The target was proteasome assembly chaperone 4 from Apinae.

Target sequence: MENQSEEMVKSQCDLKFHEFMAQIGDLSIVYHMIKMEDSLYVWVGNYNDNTMNDLSFAIKSPYEKEPVTTKIMGSIFNDCSSNLAKRLSKKLSMPVYISFNIFNLNNLSLLLIEKRLRDELNLHPDFLI

Starting minibinder sequence: MYFVIFLRLIRKIKEGEATLEEIEELYEARDEINAEDPDSPFARFVELFMSELDDYIEEEEENQ

Predicted starting complex, target first:
């Protein structure tokens, strides 16, 4: 008799988790990526920060060329998460939620933070399946 | 709010490493969010994670 608990541990929980860190200048940035059944969530912030102060959503629309974005939490005047969600949703053809929990960044740091995320997604294409 | 801790609890439950107390802590946090405004976009966002986890937990309880 062989117990096959892996098959009984249910494929029902489809959440996939991927965490990584990057050093960008003097900033220690943590990424928490969660793949849900049909969508992606990414939290980006300082390594010692456990909060969420910002959340944006983007999804492609059959009626417009650019994805539609919505700010769920945080200031509408901070568009970092909305822009990243829009770009990723277009690239990945799926709904994307972004929490960008880092403030007062210069443009170079923003570009490097986004590039590092794109590089990680390219390294792990099976994560999105 | 300590959302990263919330995400870590969900991961721990999925990996079979959470205690009953930790599972209760997760649901208490969800209930606090819903108590403020269960129809808010944020509460609905939290339910995306909870709905997949609820199905997983119910199946594990039934297999016991």

All structures and effects described here were predicted by computation, and none was measured in an experiment.

The first design carried F45L, in the binder's third helix. The starting binder, which served as the baseline, could not be placed reliably on the target, so F45 had no known partners. The mutation likely made it a looser binder. The placement stayed uncertain, leaving no contacts to explain why.

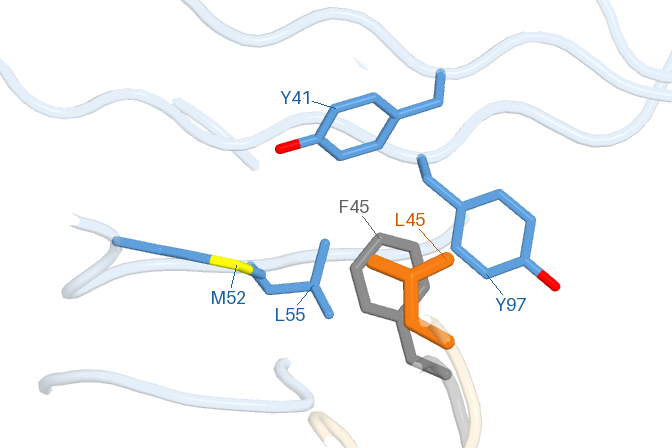
F45L near target Y41, M52, L55 and Y97, with the old side chain gray, the new one orange and target residues blue. The close-ups each come from a single predicted structure, whose polar contacts are dashed; the text goes by what most predictions agree on, which may be fewer bonds.

E52Y replaced an acidic residue in the same helix, also without known partners. What it did, basically, was leave predicted binding as it was. The complex remained ill defined, and the baseline stood.

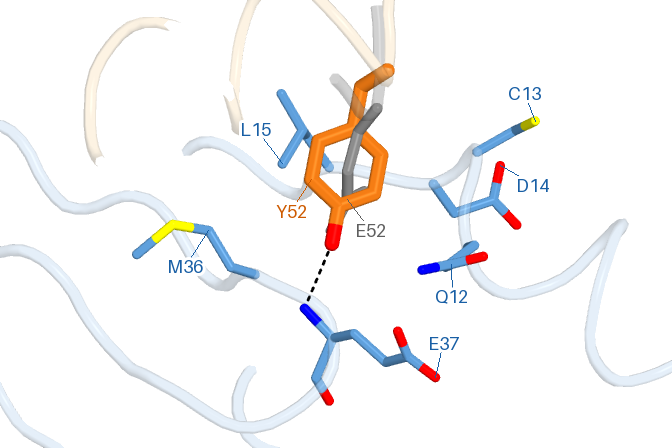
E52Y near target D14, L15, M36 and E37.

F3Y+L7M+R11I+P41E changed the first helix and P41 in the third, none with assignable contacts. This variant was predicted to bind the target worse. No dependable pose emerged to show which mutation was responsible.

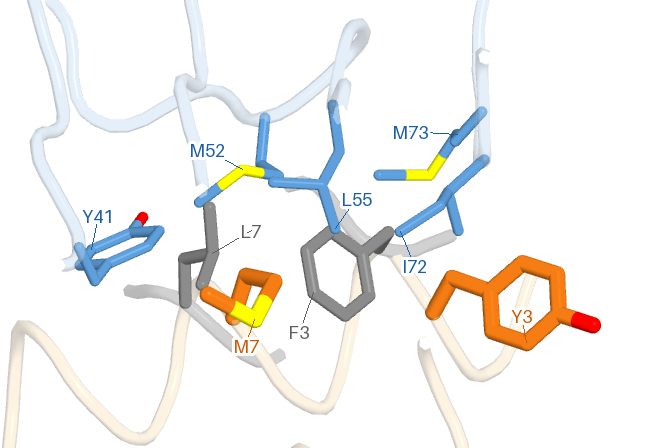
L7M and F3Y near target Y41, M52, L55, I72 and M73, with the old binder overlaid on the new pose.

R8S+R11N+F45L+E60I removed charges from the first and third helices and repeated F45L, with the old partners again unknown. In the model it looked like a worse binder than the baseline, and its position stayed unresolved. F45L may have contributed, having lost ground alone.

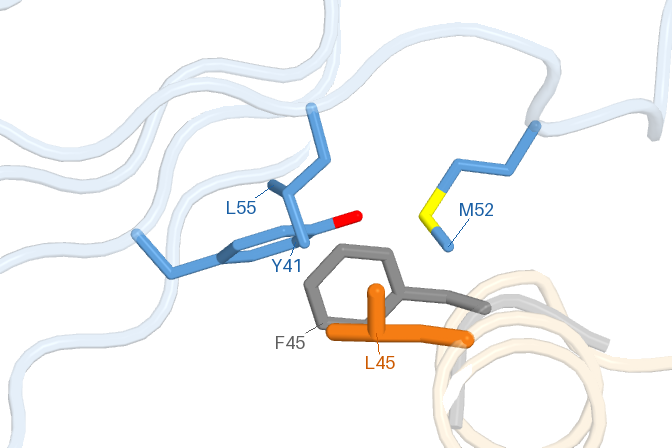
F45L near target Y41, M52 and L55, with the old binder overlaid on the new pose.

F3L+L7F+R8Y+R11M made the first helix, still unplaced, more hydrophobic. These mutations likely made the binder looser than the baseline. The added nonpolar surface produced no well-defined interface.

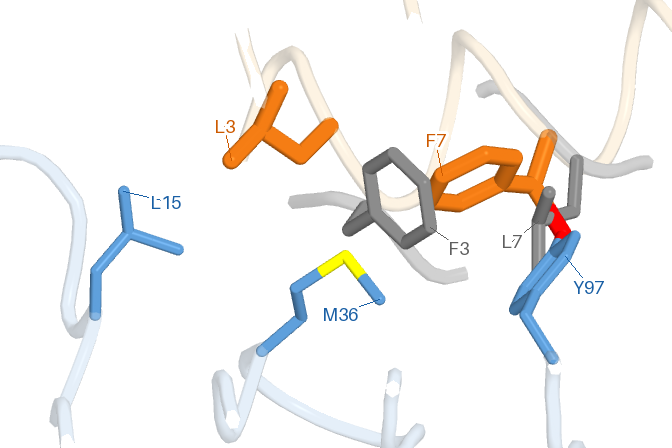
L7F and F3L near target L15, M36 and Y97, with the old binder overlaid on the new pose.

K14A+E52Y paired the earlier tyrosine with a shortened side chain in the first helix, where K14 had no established contacts. The pair boosted predicted binding and became the baseline. A credible complex appeared, with A14 against target C13 and F17. Y52 lay against target D14, L15, M36 and E37 and hydrogen-bonded to the E37 backbone. Since E52Y alone had been neutral, K14A made the difference in this background, perhaps because alanine fitted where a long, charged lysine could not.

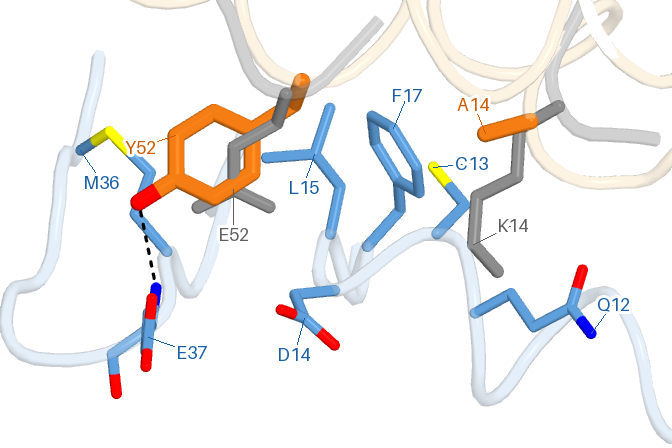
E52Y and K14A near target C13, D14, L15, F17, M36 and E37.

F49M changed a third-helix ring that rested on the target's strand residues I34, M36 and Y41. The variant was predicted to bind worse and could no longer be placed with confidence. In this baseline, flexible methionine may have braced that hydrophobic patch less well than a rigid ring.

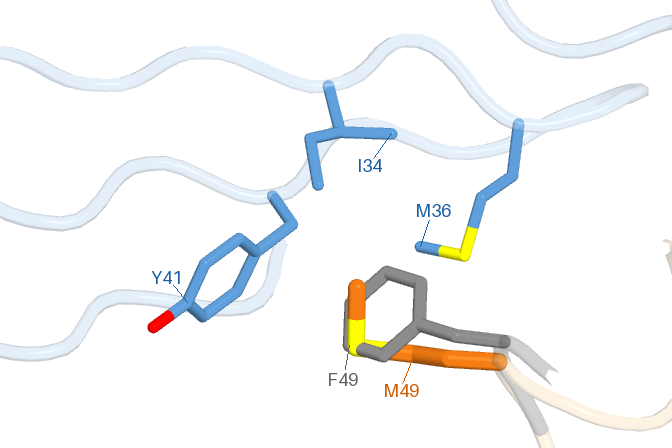
F49M near target I34, M36 and Y41.

The next design was F6I+L7I+R11A+Y56H. Binder F6 had no consistent partner, L7 touched target Y41, and Y56 touched target C13. R11 lay along target F17 and formed a salt bridge with E19. The variant looked like a far worse binder in the model, and the pose became unreliable. Disturbing several contacts together probably cost too much, though no single mutation could be blamed.

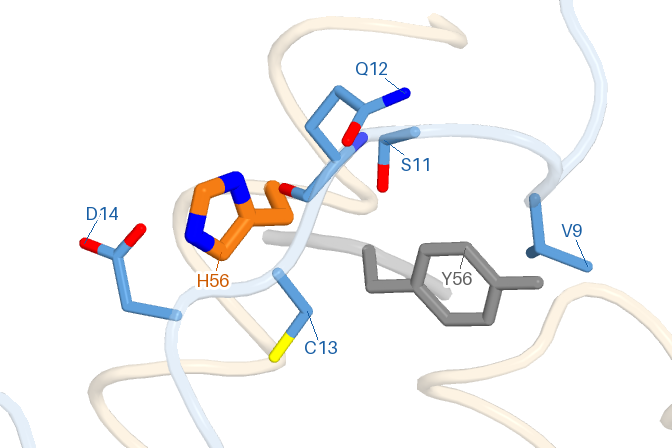
Y56H near target S11, Q12, C13 and D14.

In Y2E+F49M+D55R+E60L, the old loop residue Y2 grazed target N50, and F49 covered target I34, M36 and Y41. D55 and E60, in the third helix, had no lasting contacts. The set likely made a tighter binder and became the baseline. E2 settled against target N50, R55 formed salt bridges with target D14 and E37, and L60 brushed target V9. M49 only skimmed target L15, I34 and M36. Because F49M alone had lost ground, the gain probably came from the other mutations. A positive charge beside an acidic target loop was a plausible cause, but was not tested separately.

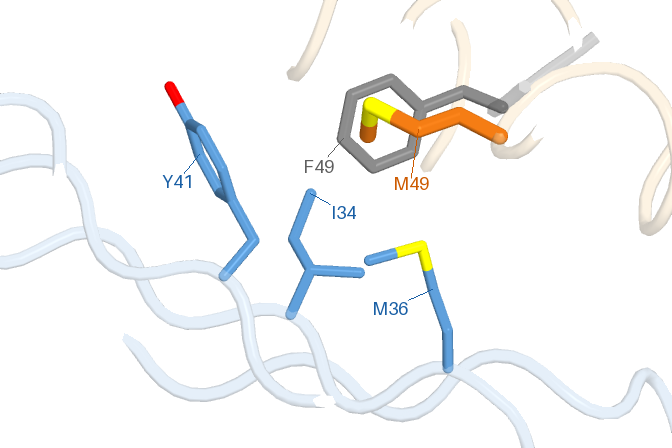
F49M near target I34, M36 and Y41.

Y52R replaced the tyrosine that lay against target D14, L15, M36 and E37 and hydrogen-bonded to the E37 backbone. It sharply reduced predicted binding, and the complex lost its definition. Despite the nearby acids, this site seemed to need a ring over target L15 and M36 more than another positive charge.

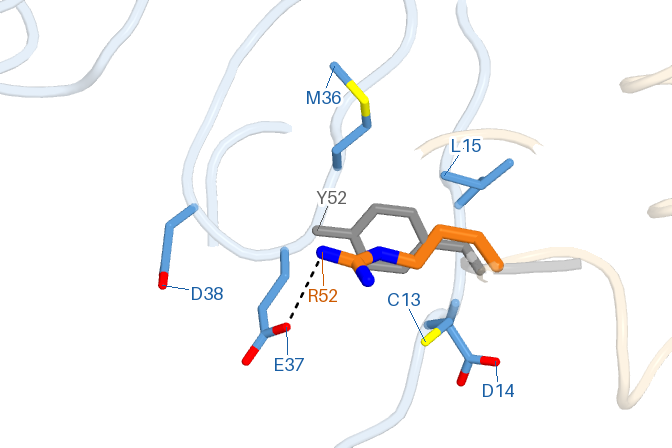
Y52R near target D14, L15, M36 and E37.

F45Y added a hydroxyl to a ring nestled against target Y41, L55 and Y97. This variant was predicted to bind far worse, with no trustworthy pose. The hydroxyl may have been too bulky or too polar for the site. Together with the earlier F45L result, this suggested a close fit to phenylalanine.

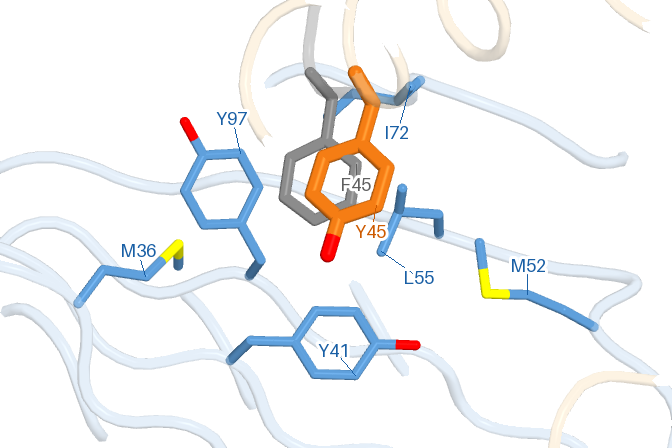
F45Y near target Y41, M52, L55 and Y97.

L48V shortened a third-helix side chain that touched target M36 and Y97. In the model, the variant looked like a worse binder than the baseline. V48 kept no steady contact, probably because valine could not reach as far as leucine.

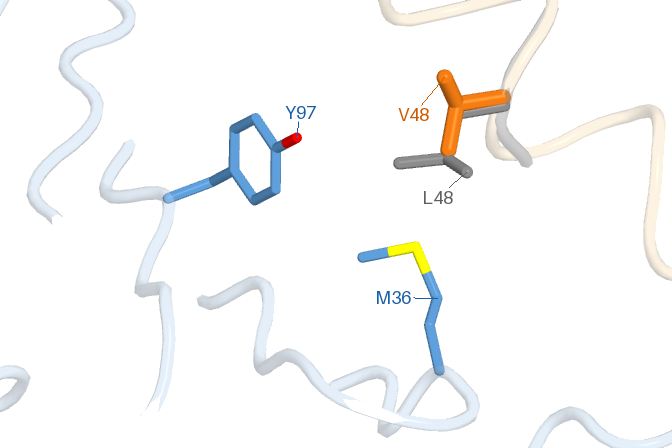
L48V near target M36 and Y97.

I5E put a charge at a first-helix position with no regular target partner. It likely made the binder much tighter, and it was carried forward. E5 had no regular partner either, but contacts changed elsewhere. Binder F3 gained target T51, L7 gained target H32, and P41 gained target N53. Binder V4 lost target H32 and W43, along with its backbone hydrogen bond to target N50. The effect therefore seemed indirect: a polar residue off the interface may have favored a different seating of the binder's N-terminal end.

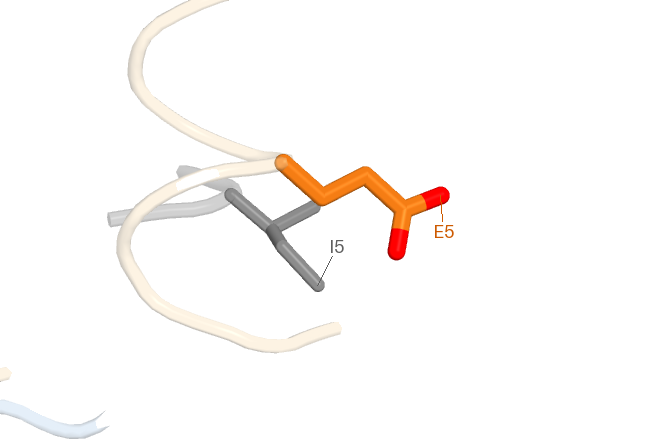
I5E, with no target residue close enough to be drawn.

K12R+F42M changed K12, which was off the interface in the first helix, and F42, which lightly touched target M52 from the third. The pair greatly reduced predicted binding. R12 found no partner, whereas M42 pressed against target M52 and M73. However, the contacts gained with I5E disappeared and the old V4 contacts returned. That reversal may have outweighed the added local packing.

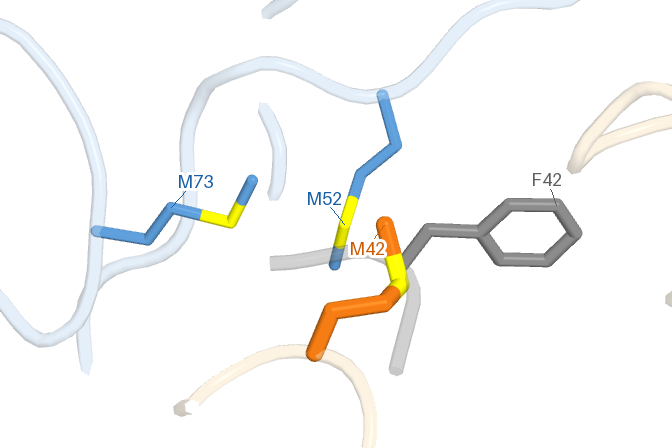
F42M near target M52 and M73.

R11A+I13V trimmed the first helix, where R11 leaned on target F17 and I13 had no stable target contact. The variant was predicted to bind far worse. A11 still touched target F17 and V13 stayed off the interface, so the local contacts explained little. The binder again reverted to the arrangement seen before I5E, suggesting that the newer seating was easily upset.

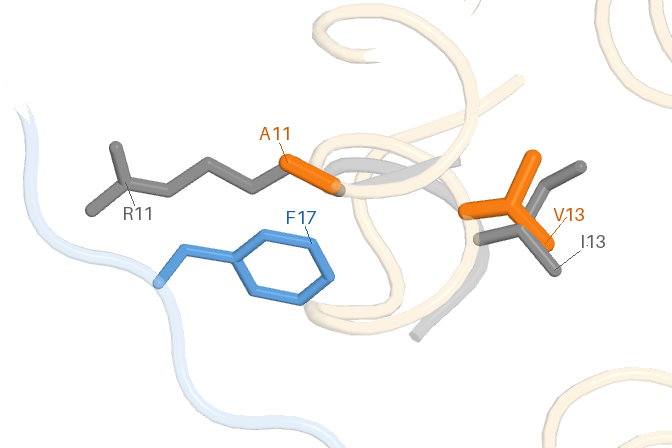
R11A and I13V near target F17.

F42M+E58A revisited F42, with its slight contact to target M52, and changed E58, a third-helix residue without a target partner. It looked like a far worse binder than the baseline in the model. M42 again reached target M52 and M73, A58 made no lasting contact, and the older V4 contacts returned. F42M was a suspect in both designs that carried it, but was never tried alone.

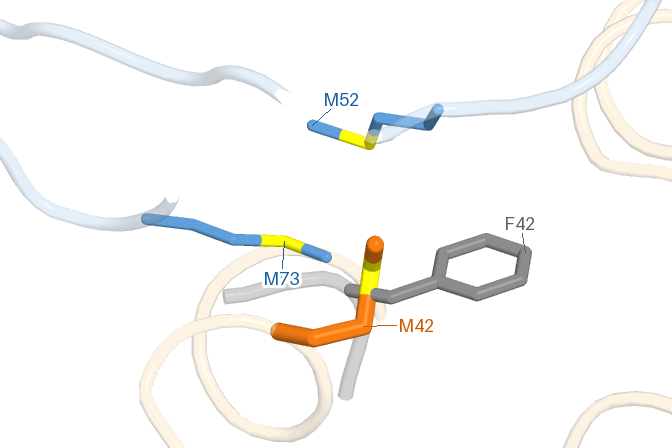
F42M near target M52 and M73, with the old binder overlaid on the new pose.

L7W+F42H+L48Q+L53M altered the first and third helices. Binder L7 touched target H32, F42 grazed target M52, L48 met target M36 and Y97, and L53 sat on target L15. The mutations likely made the binder much looser, and its pose shifted. W7 spanned target H32 and I34, but H42 only brushed target I72 and M73, M53 only brushed target L15, and Q48 lost contact. New interactions elsewhere, including a salt bridge from binder R11 to target E19, did not compensate. Weaker hydrophobic packing along the third helix was a plausible cause, consistent with L48V.

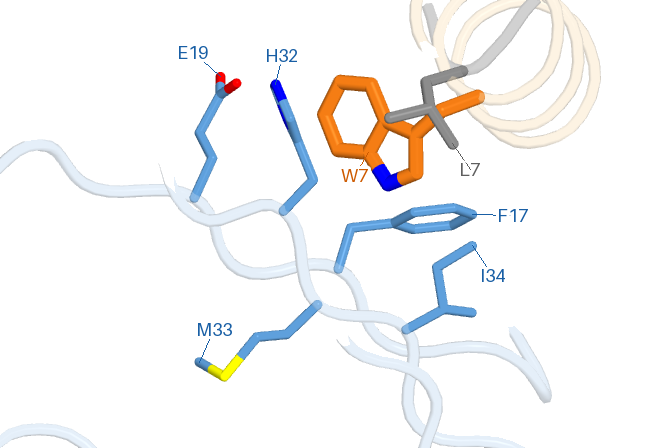
L7W near target F17, E19, H32 and I34.

The best design overall was the one that introduced I5E, carrying Y2E+I5E+K14A+F49M+E52Y+D55R+E60L relative to the start. It was predicted to bind far better than the starting binder, through a confidently modelled interface.

Best sequence: MEFVEFLRLIRKIAEGEATLEEIEELYEARDEINAEDPDSPFARFVELMMSYLDRYIEELEENQ

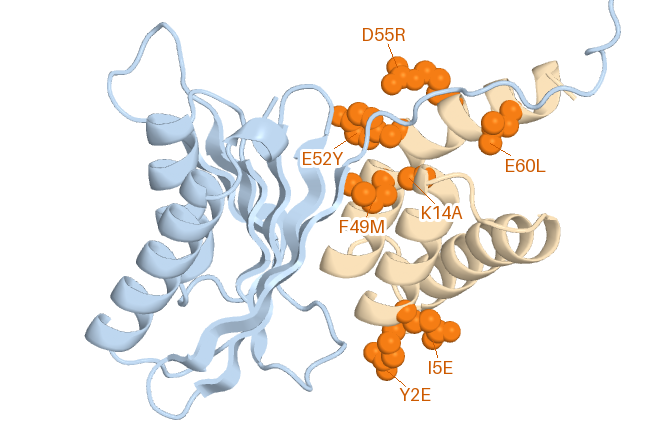
The whole final complex, with the target pale blue, the binder pale orange and side chains that differ from the start as orange spheres.

The predictions favored a hydrophobic third helix laid across the target's strands. They preferred phenylalanine at binder position 45, against target I34, Y41 and M52, leucine at 48, reaching target M36 and Y97, and tyrosine at 52, over target L15 and M36. Binder M49 and L53 extended this surface, although methionine was never shown to improve on phenylalanine at 49. At the edges, binder P41 and Y56 met target loops, and R55 paired with target D14.

On the first helix, the predictions favored a small alanine at 14, beside target C13 and F17, and glutamate over isoleucine at 5, off the interface. The best design also kept binder F3 against target Y41, W43, T51 and M52, L7 against target H32, and I10 and R11 against target F17. The changes to avoid were leucine or tyrosine at 45, a shorter side chain at 48 and arginine at 52. Replacing F42 or R11 was also unfavorable in the models, though only ever tested alongside other mutations.